# Nanobody contacts on a Corynebacterium Trp family regulator

This site asks a binder to handle several kinds of chemistry in a small space. Greasy leucine side chains lie close to negatively charged glutamates, and a helix ends in a loop that leaves polar backbone within reach. The surface belongs to a Trp family transcriptional regulator from Corynebacterium, and the binder is a 124-residue nanobody. All structures and outcomes here are computed, and none is measured in an experiment.

Target sequence, possibly one domain of the protein: MTDYRAVMKLLVQQRSYRQIEQQLGCSHRTISRSNQVLRSLGIRTVDQVLALTDDELDELFVDGRSTGQGDFVPIDFDGGCQEVCV

Starting nanobody: QVQLVESGGGLVQAGGSLKVSCAASGRTFGINVMAWFRQAPGKEREFVSGIIFERLTHYADSVKGRFTISRDNTKNTVSLQMDSLKPEDTAVYYCAARDIRDLPPDPFGNLAYWGQGTQVTVSS

Predicted starting complex, target first:
């Protein structure tokens, strides 16, 4: 189970994606998604991360498409040669 | 599909207080980011204050300590209590909102829904 709190804590402590991948064994996509959520909330500190409730985290991460519907276009830079599969 | 209606604007003397409110209606599920912007004549619209969920509050430096944003989670309303008002606070105050899951790179950038505004006038 992805521990988004742990990822977000390391991000606000300015750990690089490589450091977070190595420490937590999570994917780049998970880290990027967590960073996008942090920016959308304006969260900068560990205390702010810890203040998020489980219900709030569930609402933020439940869809798997945290960038919205229009973001299907660029999300998959893993197939990222073409920004859209449509 | 979300309508925002501001109320509570008016004329007040410098040093006075005023509370403006914004009611959200329509398909409000997930509308957990709400903010106030203002626009004075001849100026660009500027951020005043915002609230995410019910407690993550943000303020422009020009209003910190004087304005307080709050949200009534049972009525889908957000309020801005404005104390120690100055003539330079005179503006049309706009309520704006977005879905929490839109995830913009700026918490209060590119908000999807906007009200028609309410005039606040502070006389000297």
């Amino acid at each position: 189970m992805t521990d988004y709190r742990a990822v977000m804590k390391l991000l606000v402590q300015q750990r690089s994606y490589r450091q977070i991948e190595q420490q937590l064994g999570c994917s780049h996509r998970t880290i990027s998604r967590s960073n996008q959520v942090l920016r959308s909330l304006g969260i900068r500190t560990v205390d702010q991360v810890l203040a998020l409730t489980d219900d709030e985290l569930d609402e933020l991460f439940v869809d798997g498409r945290s960038t919205g519907q229009g973001d299907f276009v660029p999300i998959d830079f893993d197939g990222g040669c073409q920004e859209v599969c449509v | 599909q979300v309508q925002l209606v501001e109320s509570g604007g008016g004329l007040v003397q410098a040093g006075g207080s005023l509370k403006v409110s914004c009611a959200a209606s329509g398909r409000t599920f997930g509308i957990n980011v709400m903010a106030w912007f203002r626009q004075a004549p001849g100026k660009e619209r500027e951020f005043v204050s915002g609230i995410i969920f019910e407690r993550l509050t943000h303020y422009a430096d020009s209003v910190k300590g004087r304005f307080t944003i709050s949200r009534d989670n049972t009525k889908n309303t957000v309020s801005l209590q404005m104390d120690s008002l100055k003539p330079e606070d005179t503006a049309v105050y706009y309520c704006a909102a977005r879905d929490i899951r839109d995830l913009p790179p700026d918490p209060f950038g590119n908000l999807a829904y906007w009200g028609q505004g309410t005039q606040v006038t502070v006389s000297s």

Numbering runs sequentially along each chain and follows no antibody scheme.

At the start, the binder's CDR1 offers a hydrogen bond from N32 to target E59. In CDR2, I52 rests on target L41 and F53 on target E56 and L60, while R55 forms a salt bridge with target E56 and a hydrogen bond to the backbone of target A51. In CDR3, R98 hydrogen-bonds to the backbone of target S40. Binder I100 lies against target E59 and L60, L103 against target Q36, V37 and S40, and P107 against target S40 and L41.

Each candidate makes one or more swaps in the working design, meaning the best binder so far, and is compared with it.

## The loops around target L41 and L60

Computed against the starting design, H58Q is positive for binding. The CDR2 histidine only grazes target L41, and the glutamine only grazes the neighbouring G42. Such faint contacts do not explain the gain. Q58 enters the working design.

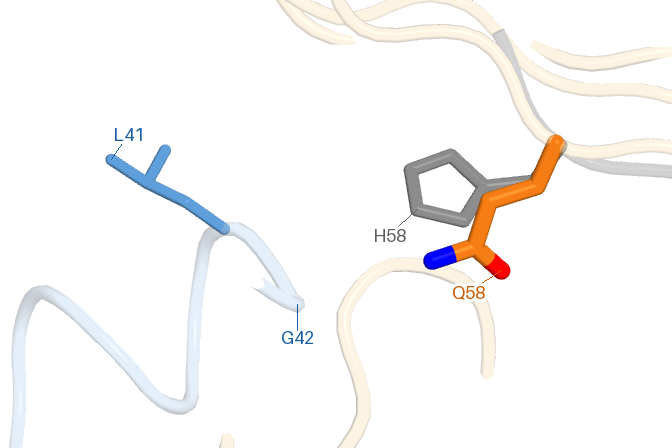
H58Q beside target L41 and G42, with the old side chain in gray, the new one in orange and target residues in blue. These views use one predicted model apiece and draw its polar contacts as dashes; only those that persist from model to model count as bonds in the text.

With F53E, the binder likely ranks far below the working design. The CDR2 phenylalanine covers target E56 and L60, whereas the glutamate variant has no reliably predicted pose. The swap probably removes nonpolar cover from the leucine while bringing a negative charge up to an acidic surface. F53 stays.

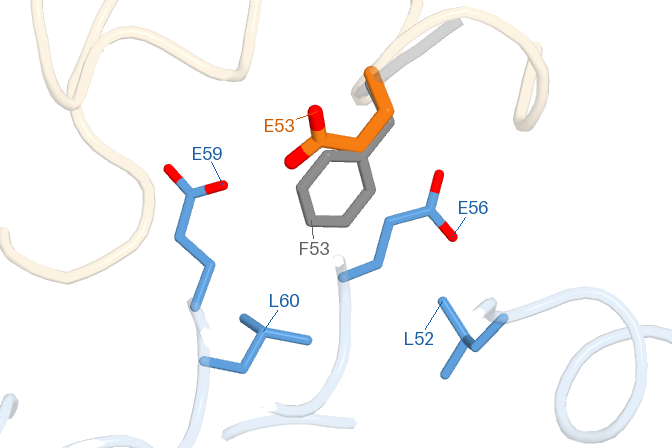
F53E laid onto the earlier design's pose, with target L52, E56, E59 and L60.

Given P107F, the variant is expected to fall far short of the working design in binding. The CDR3 proline fits against target S40, L41 and G42, where the helix turns into a loop. With phenylalanine, the binder cannot be placed with confidence. Proline's compact ring and constrained backbone may both suit this spot, so the swap is dropped.

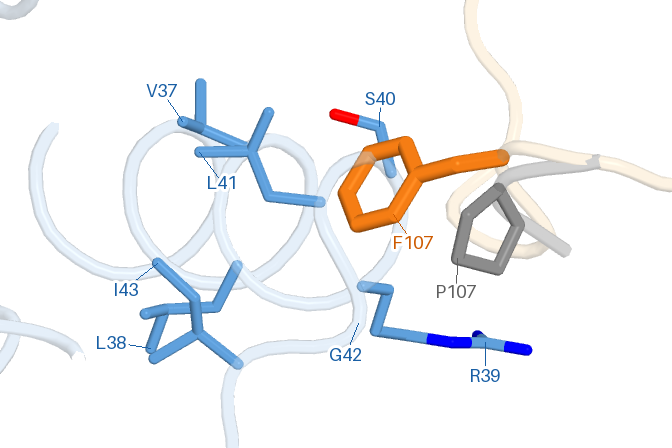
P107F laid onto the earlier design's pose, with the target stretch from V37 to I43.

The computed effect of I52T/F53H is strongly negative for binding. These CDR2 positions originally meet target L41 and the E56/L60 patch, respectively, and no trustworthy pose emerges once both change. Each replacement is smaller and more polar, which plausibly weakens the cover over the leucines. Their separate effects are unknown, and neither is kept.

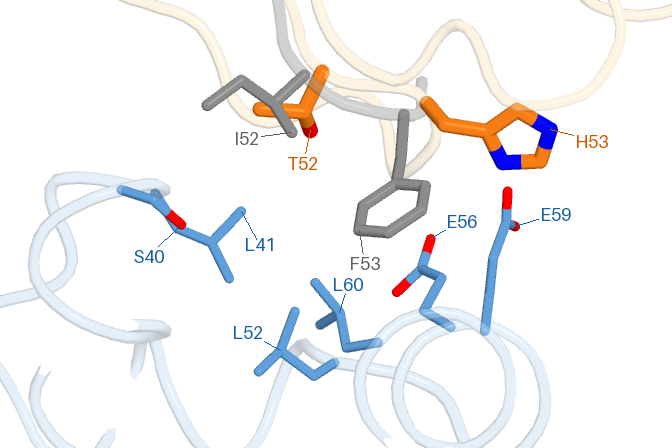
I52T/F53H laid onto the earlier design's pose, with target residues including L41, E56 and L60.

With F53H/P105Q, the binder again likely ranks far below the working design. F53 gives up its ring against target E56 and L60, while P105 in CDR3 has only a glancing contact with target R39 to lose. The new pose is too uncertain to interpret. Every candidate that puts a polar residue at 53 fares badly, suggesting a need for a hydrophobic side chain, but losing P105 could also disturb the loop. Both swaps are discarded.

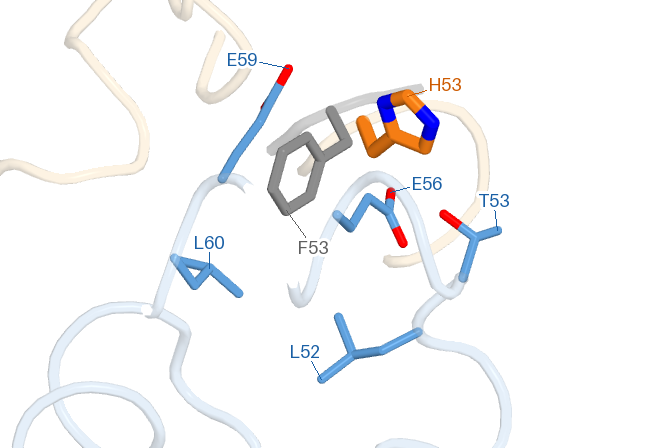
F53H with target L52, T53, E56, E59 and L60.

## CDR3 and CDR1 near target S40 and E59

Given R98F, the variant is expected to bind far less well than the working design. Arginine reaches from CDR3 to hydrogen-bond with the backbone of target S40. A phenylalanine side chain cannot donate such a bond, and the variant has no dependable pose. The lost bond is a plausible cause, and R98 remains.

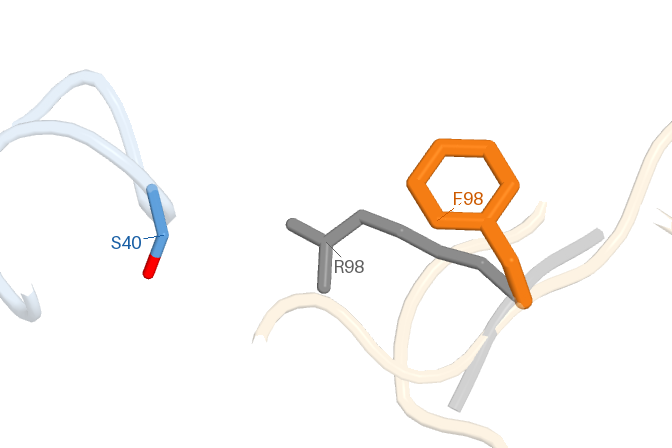
R98F laid onto the earlier design's pose, with target S40.

Computed against the working design, R101S is strongly negative for binding. The CDR3 arginine merely brushes target E59, and the serine lies against target R65. More changes elsewhere: binder R98 loses its bond to the target S40 backbone, and binder L103 loses contact with target V37. The backbone of binder P104 gains a hydrogen bond to target S40. The small side chain may let CDR3 settle into a less favorable arrangement, and the swap is set aside.

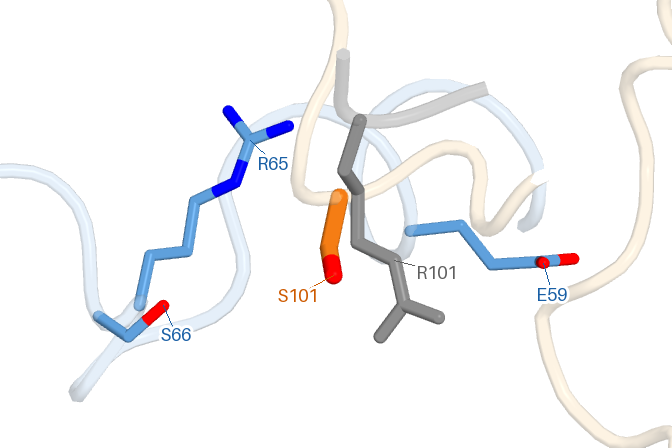
R101S with target E59, R65 and S66.

With G30A, the binder likely ranks alongside the working design. Glycine and alanine at this CDR1 position both only skim target E59, so the added methyl group seems to find little to gain or disturb. The working design keeps G30.

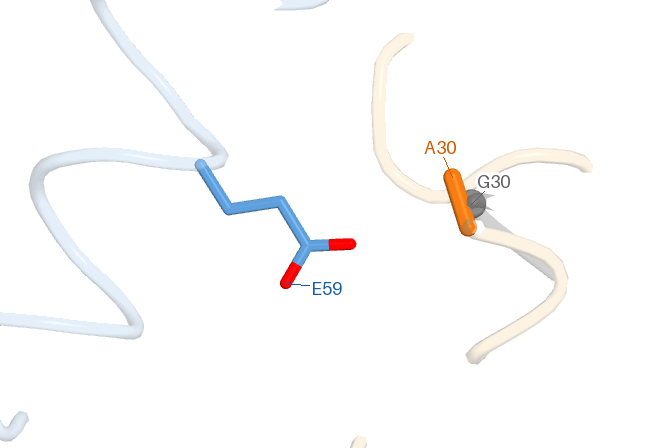
G30A beside target E59.

## The acidic face at target E56 and E59

Given R55H, the variant is expected to surpass the working design in binding. The CDR2 arginine has a salt bridge to target E56, and it both touches target A51 and hydrogen-bonds to its backbone. Histidine gives up the salt bridge and the backbone bond, but rests against both residues and hydrogen-bonds to E56. A compact ring may fit here better than a long, flexible chain while still giving the carboxylate a polar partner. H55 is carried forward.

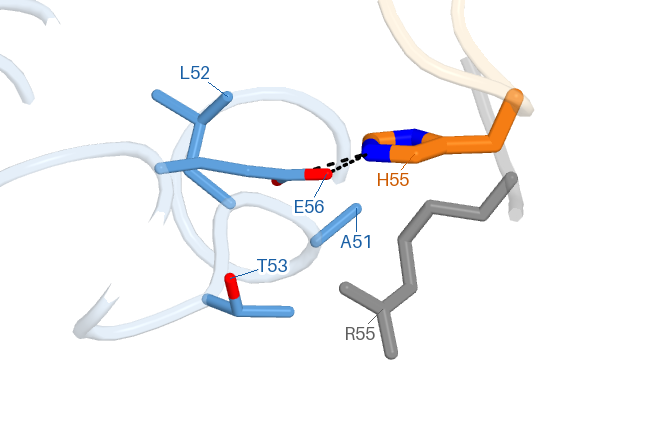
R55H with target A51, L52, T53 and E56.

The computed effect of N32D/R98S is strongly negative for binding. In CDR1, a hydrogen bond to target E59 gives way to an aspartate whose negative charge sits close to that glutamate. In CDR3, serine loses the arginine's bond to the target S40 backbone and finds no stable contact. Binder L103 also parts from target V37 and binder P107 from target L41, while the binder's P104 backbone bonds to target S40. Charge repulsion and the missing arginine could each contribute, and neither swap is kept.

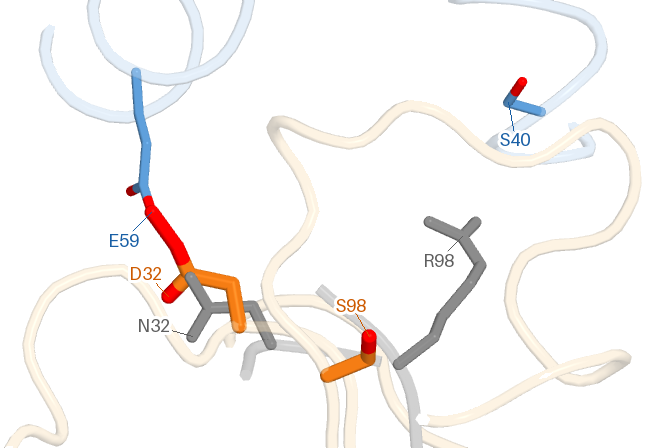
N32D/R98S with target S40 and E59.

With R101H, the binder likely ranks level with the working design. The arginine makes only light contact with target E59 and S66, whereas histidine hydrogen-bonds to the E59 backbone and leans on target V62. These new contacts bring no clear predicted gain. Taken with R101S, this suggests that side-chain bulk matters more here than a full positive charge. R101 stays.

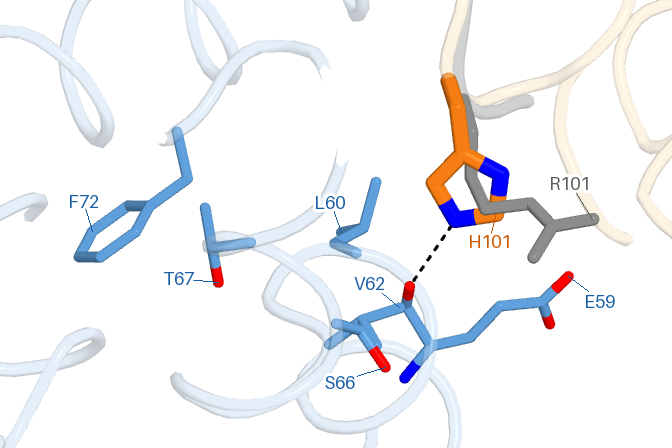
R101H with target residues including E59, V62 and S66.

## CDR3 at the end of the target helix

Given R98H, the variant is expected to fall far short of the working design in binding. Histidine holds no lasting contact with the target, so the bond to the target S40 backbone disappears. The pose shifts, and the binder's P104 backbone again bonds to S40. Histidine can donate hydrogen bonds, but it probably lacks the reach needed here. The swap is dropped.

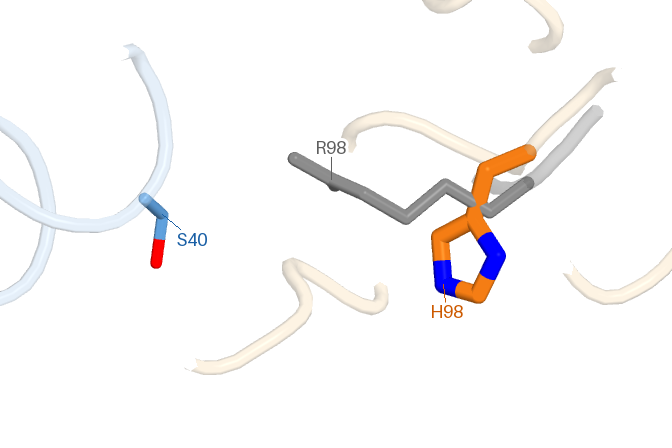
R98H with target S40.

Computed against the working design, P107S is negative for binding. Proline sits snugly against target S40 and L41, while serine instead hydrogen-bonds to the backbone of target S40 and G42. Those bonds apparently do not repay the loss of the ring. With both a large aromatic and a small polar replacement doing worse, proline's shape or rigidity seems to matter, and P107 is retained.

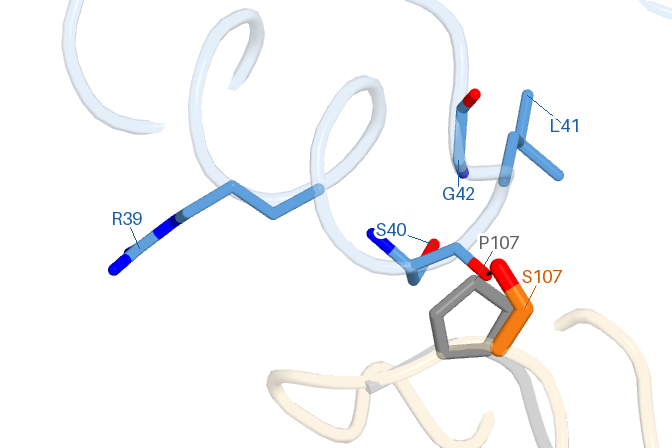
P107S with target R39, S40, L41 and G42.

With D102F/P104K, the binder likely ranks below the working design. D102 has no persistent target contact, and phenylalanine there only grazes target F72. P104 lightly touches target R39 and S40, while the lysine hydrogen-bonds to S40 through its own backbone. Binder R98 also gains a bond to target S40, and binder I100 gains contact with target L41. The added contacts do not explain the decline, though changing two CDR3 residues may carry a cost in loop shape. Neither swap is adopted.

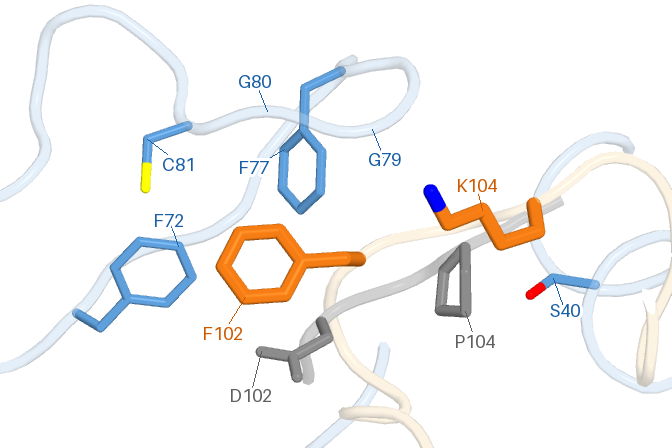
D102F/P104K with target residues including S40 and F72.

## The target S40–L41 backbone and its surroundings

Given Q58Y/I100V, the variant is expected to surpass the working design in binding. In CDR2, glutamine only brushes target G42, whereas the longer tyrosine hydrogen-bonds to the backbone of target L41. In CDR3, valine keeps isoleucine's contacts with target E59 and L60 despite being smaller. The tyrosine bond is a plausible source of the gain, but neither swap is tested alone. Both join the working design.

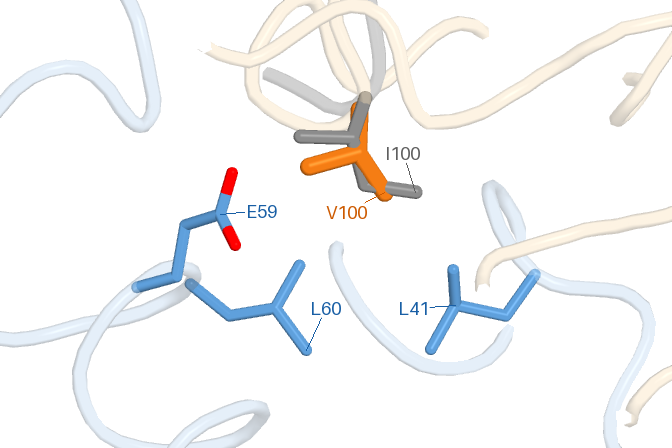
I100V with target L41, E59 and L60.

The computed effect of R98Q/P104F is strongly negative for binding. Glutamine loses the bond to the target S40 backbone and makes no steady contact in its place. At 104, proline's faint contact with target R39 and S40 becomes an equally faint phenylalanine contact with S40. The pose shifts, separating binder F53 from target L52, binder L56 from target I43 and binder V100 from target E59. The result fits the other replacements of R98, although P104F may share the blame. Both swaps are discarded.

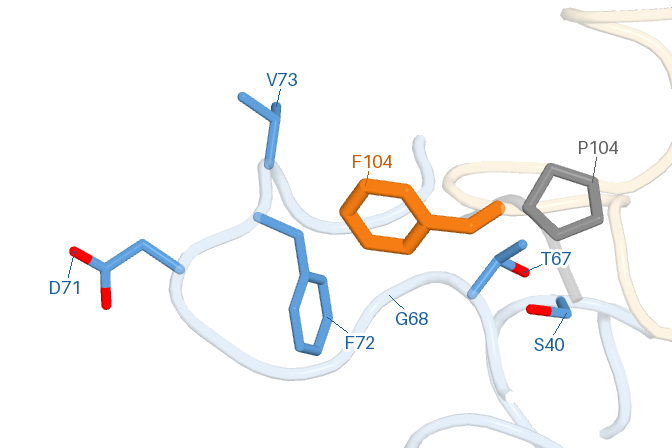
P104F with the old binder laid onto the new pose, showing target residues including S40, F72 and V73.

## The assembled interface

The best design overall carries R55H/H58Y/I100V relative to the start, with position 58 reaching tyrosine by way of glutamine. It is predicted to bind far better than the starting nanobody, and its interface is modelled with confidence.

Final sequence: QVQLVESGGGLVQAGGSLKVSCAASGRTFGINVMAWFRQAPGKEREFVSGIIFEHLTYYADSVKGRFTISRDNTKNTVSLQMDSLKPEDTAVYYCAARDVRDLPPDPFGNLAYWGQGTQVTVSS

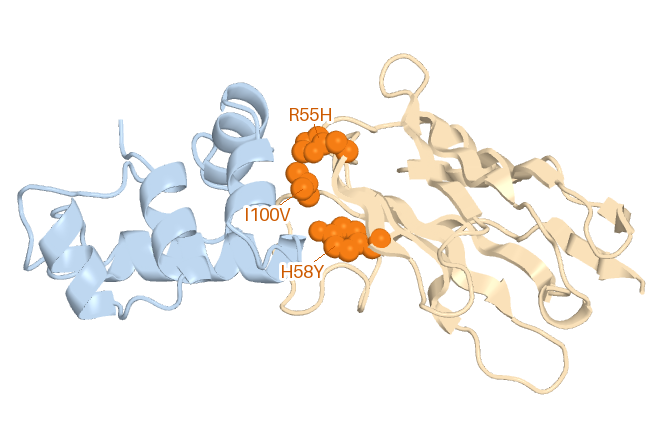
The final complex, with the target in pale blue, the binder in pale orange and side chains that differ from the start as orange spheres.

## What this target wants from a binder

The predictions favor nonpolar cover over the target's leucines. Binder I52 and P107 meet target L41, F53 spans target L52, E56 and L60, and V100 lies against target E59 and L60. Binder L56 on target I43 and L103 on target Q36, V37 and S40 extend this cover, though neither position is varied. Phenylalanine at 53 and proline at 107 outperform every replacement tried.

At the helix end, the predictions favor long side chains that can hydrogen-bond to the target backbone. Binder R98 reaches target S40, and every candidate lacking that arginine does far worse. Binder Y58 reaches target L41, although its benefit is seen only together with V100.

The acidic face is well served in the models by hydrogen-bond donors, with binder H55 at target E56 and binder N32 at target E59. A salt bridge at 55 is not required, and position 101 accepts arginine or histidine.

The predictions argue against acidic residues facing the target's glutamates, polar replacements over its leucines, and a side chain as small as serine at 101. They also caution against judging a swap by its new hydrogen bonds alone, since every candidate that gains a backbone bond from binder position 104 to target S40 is predicted to bind worse.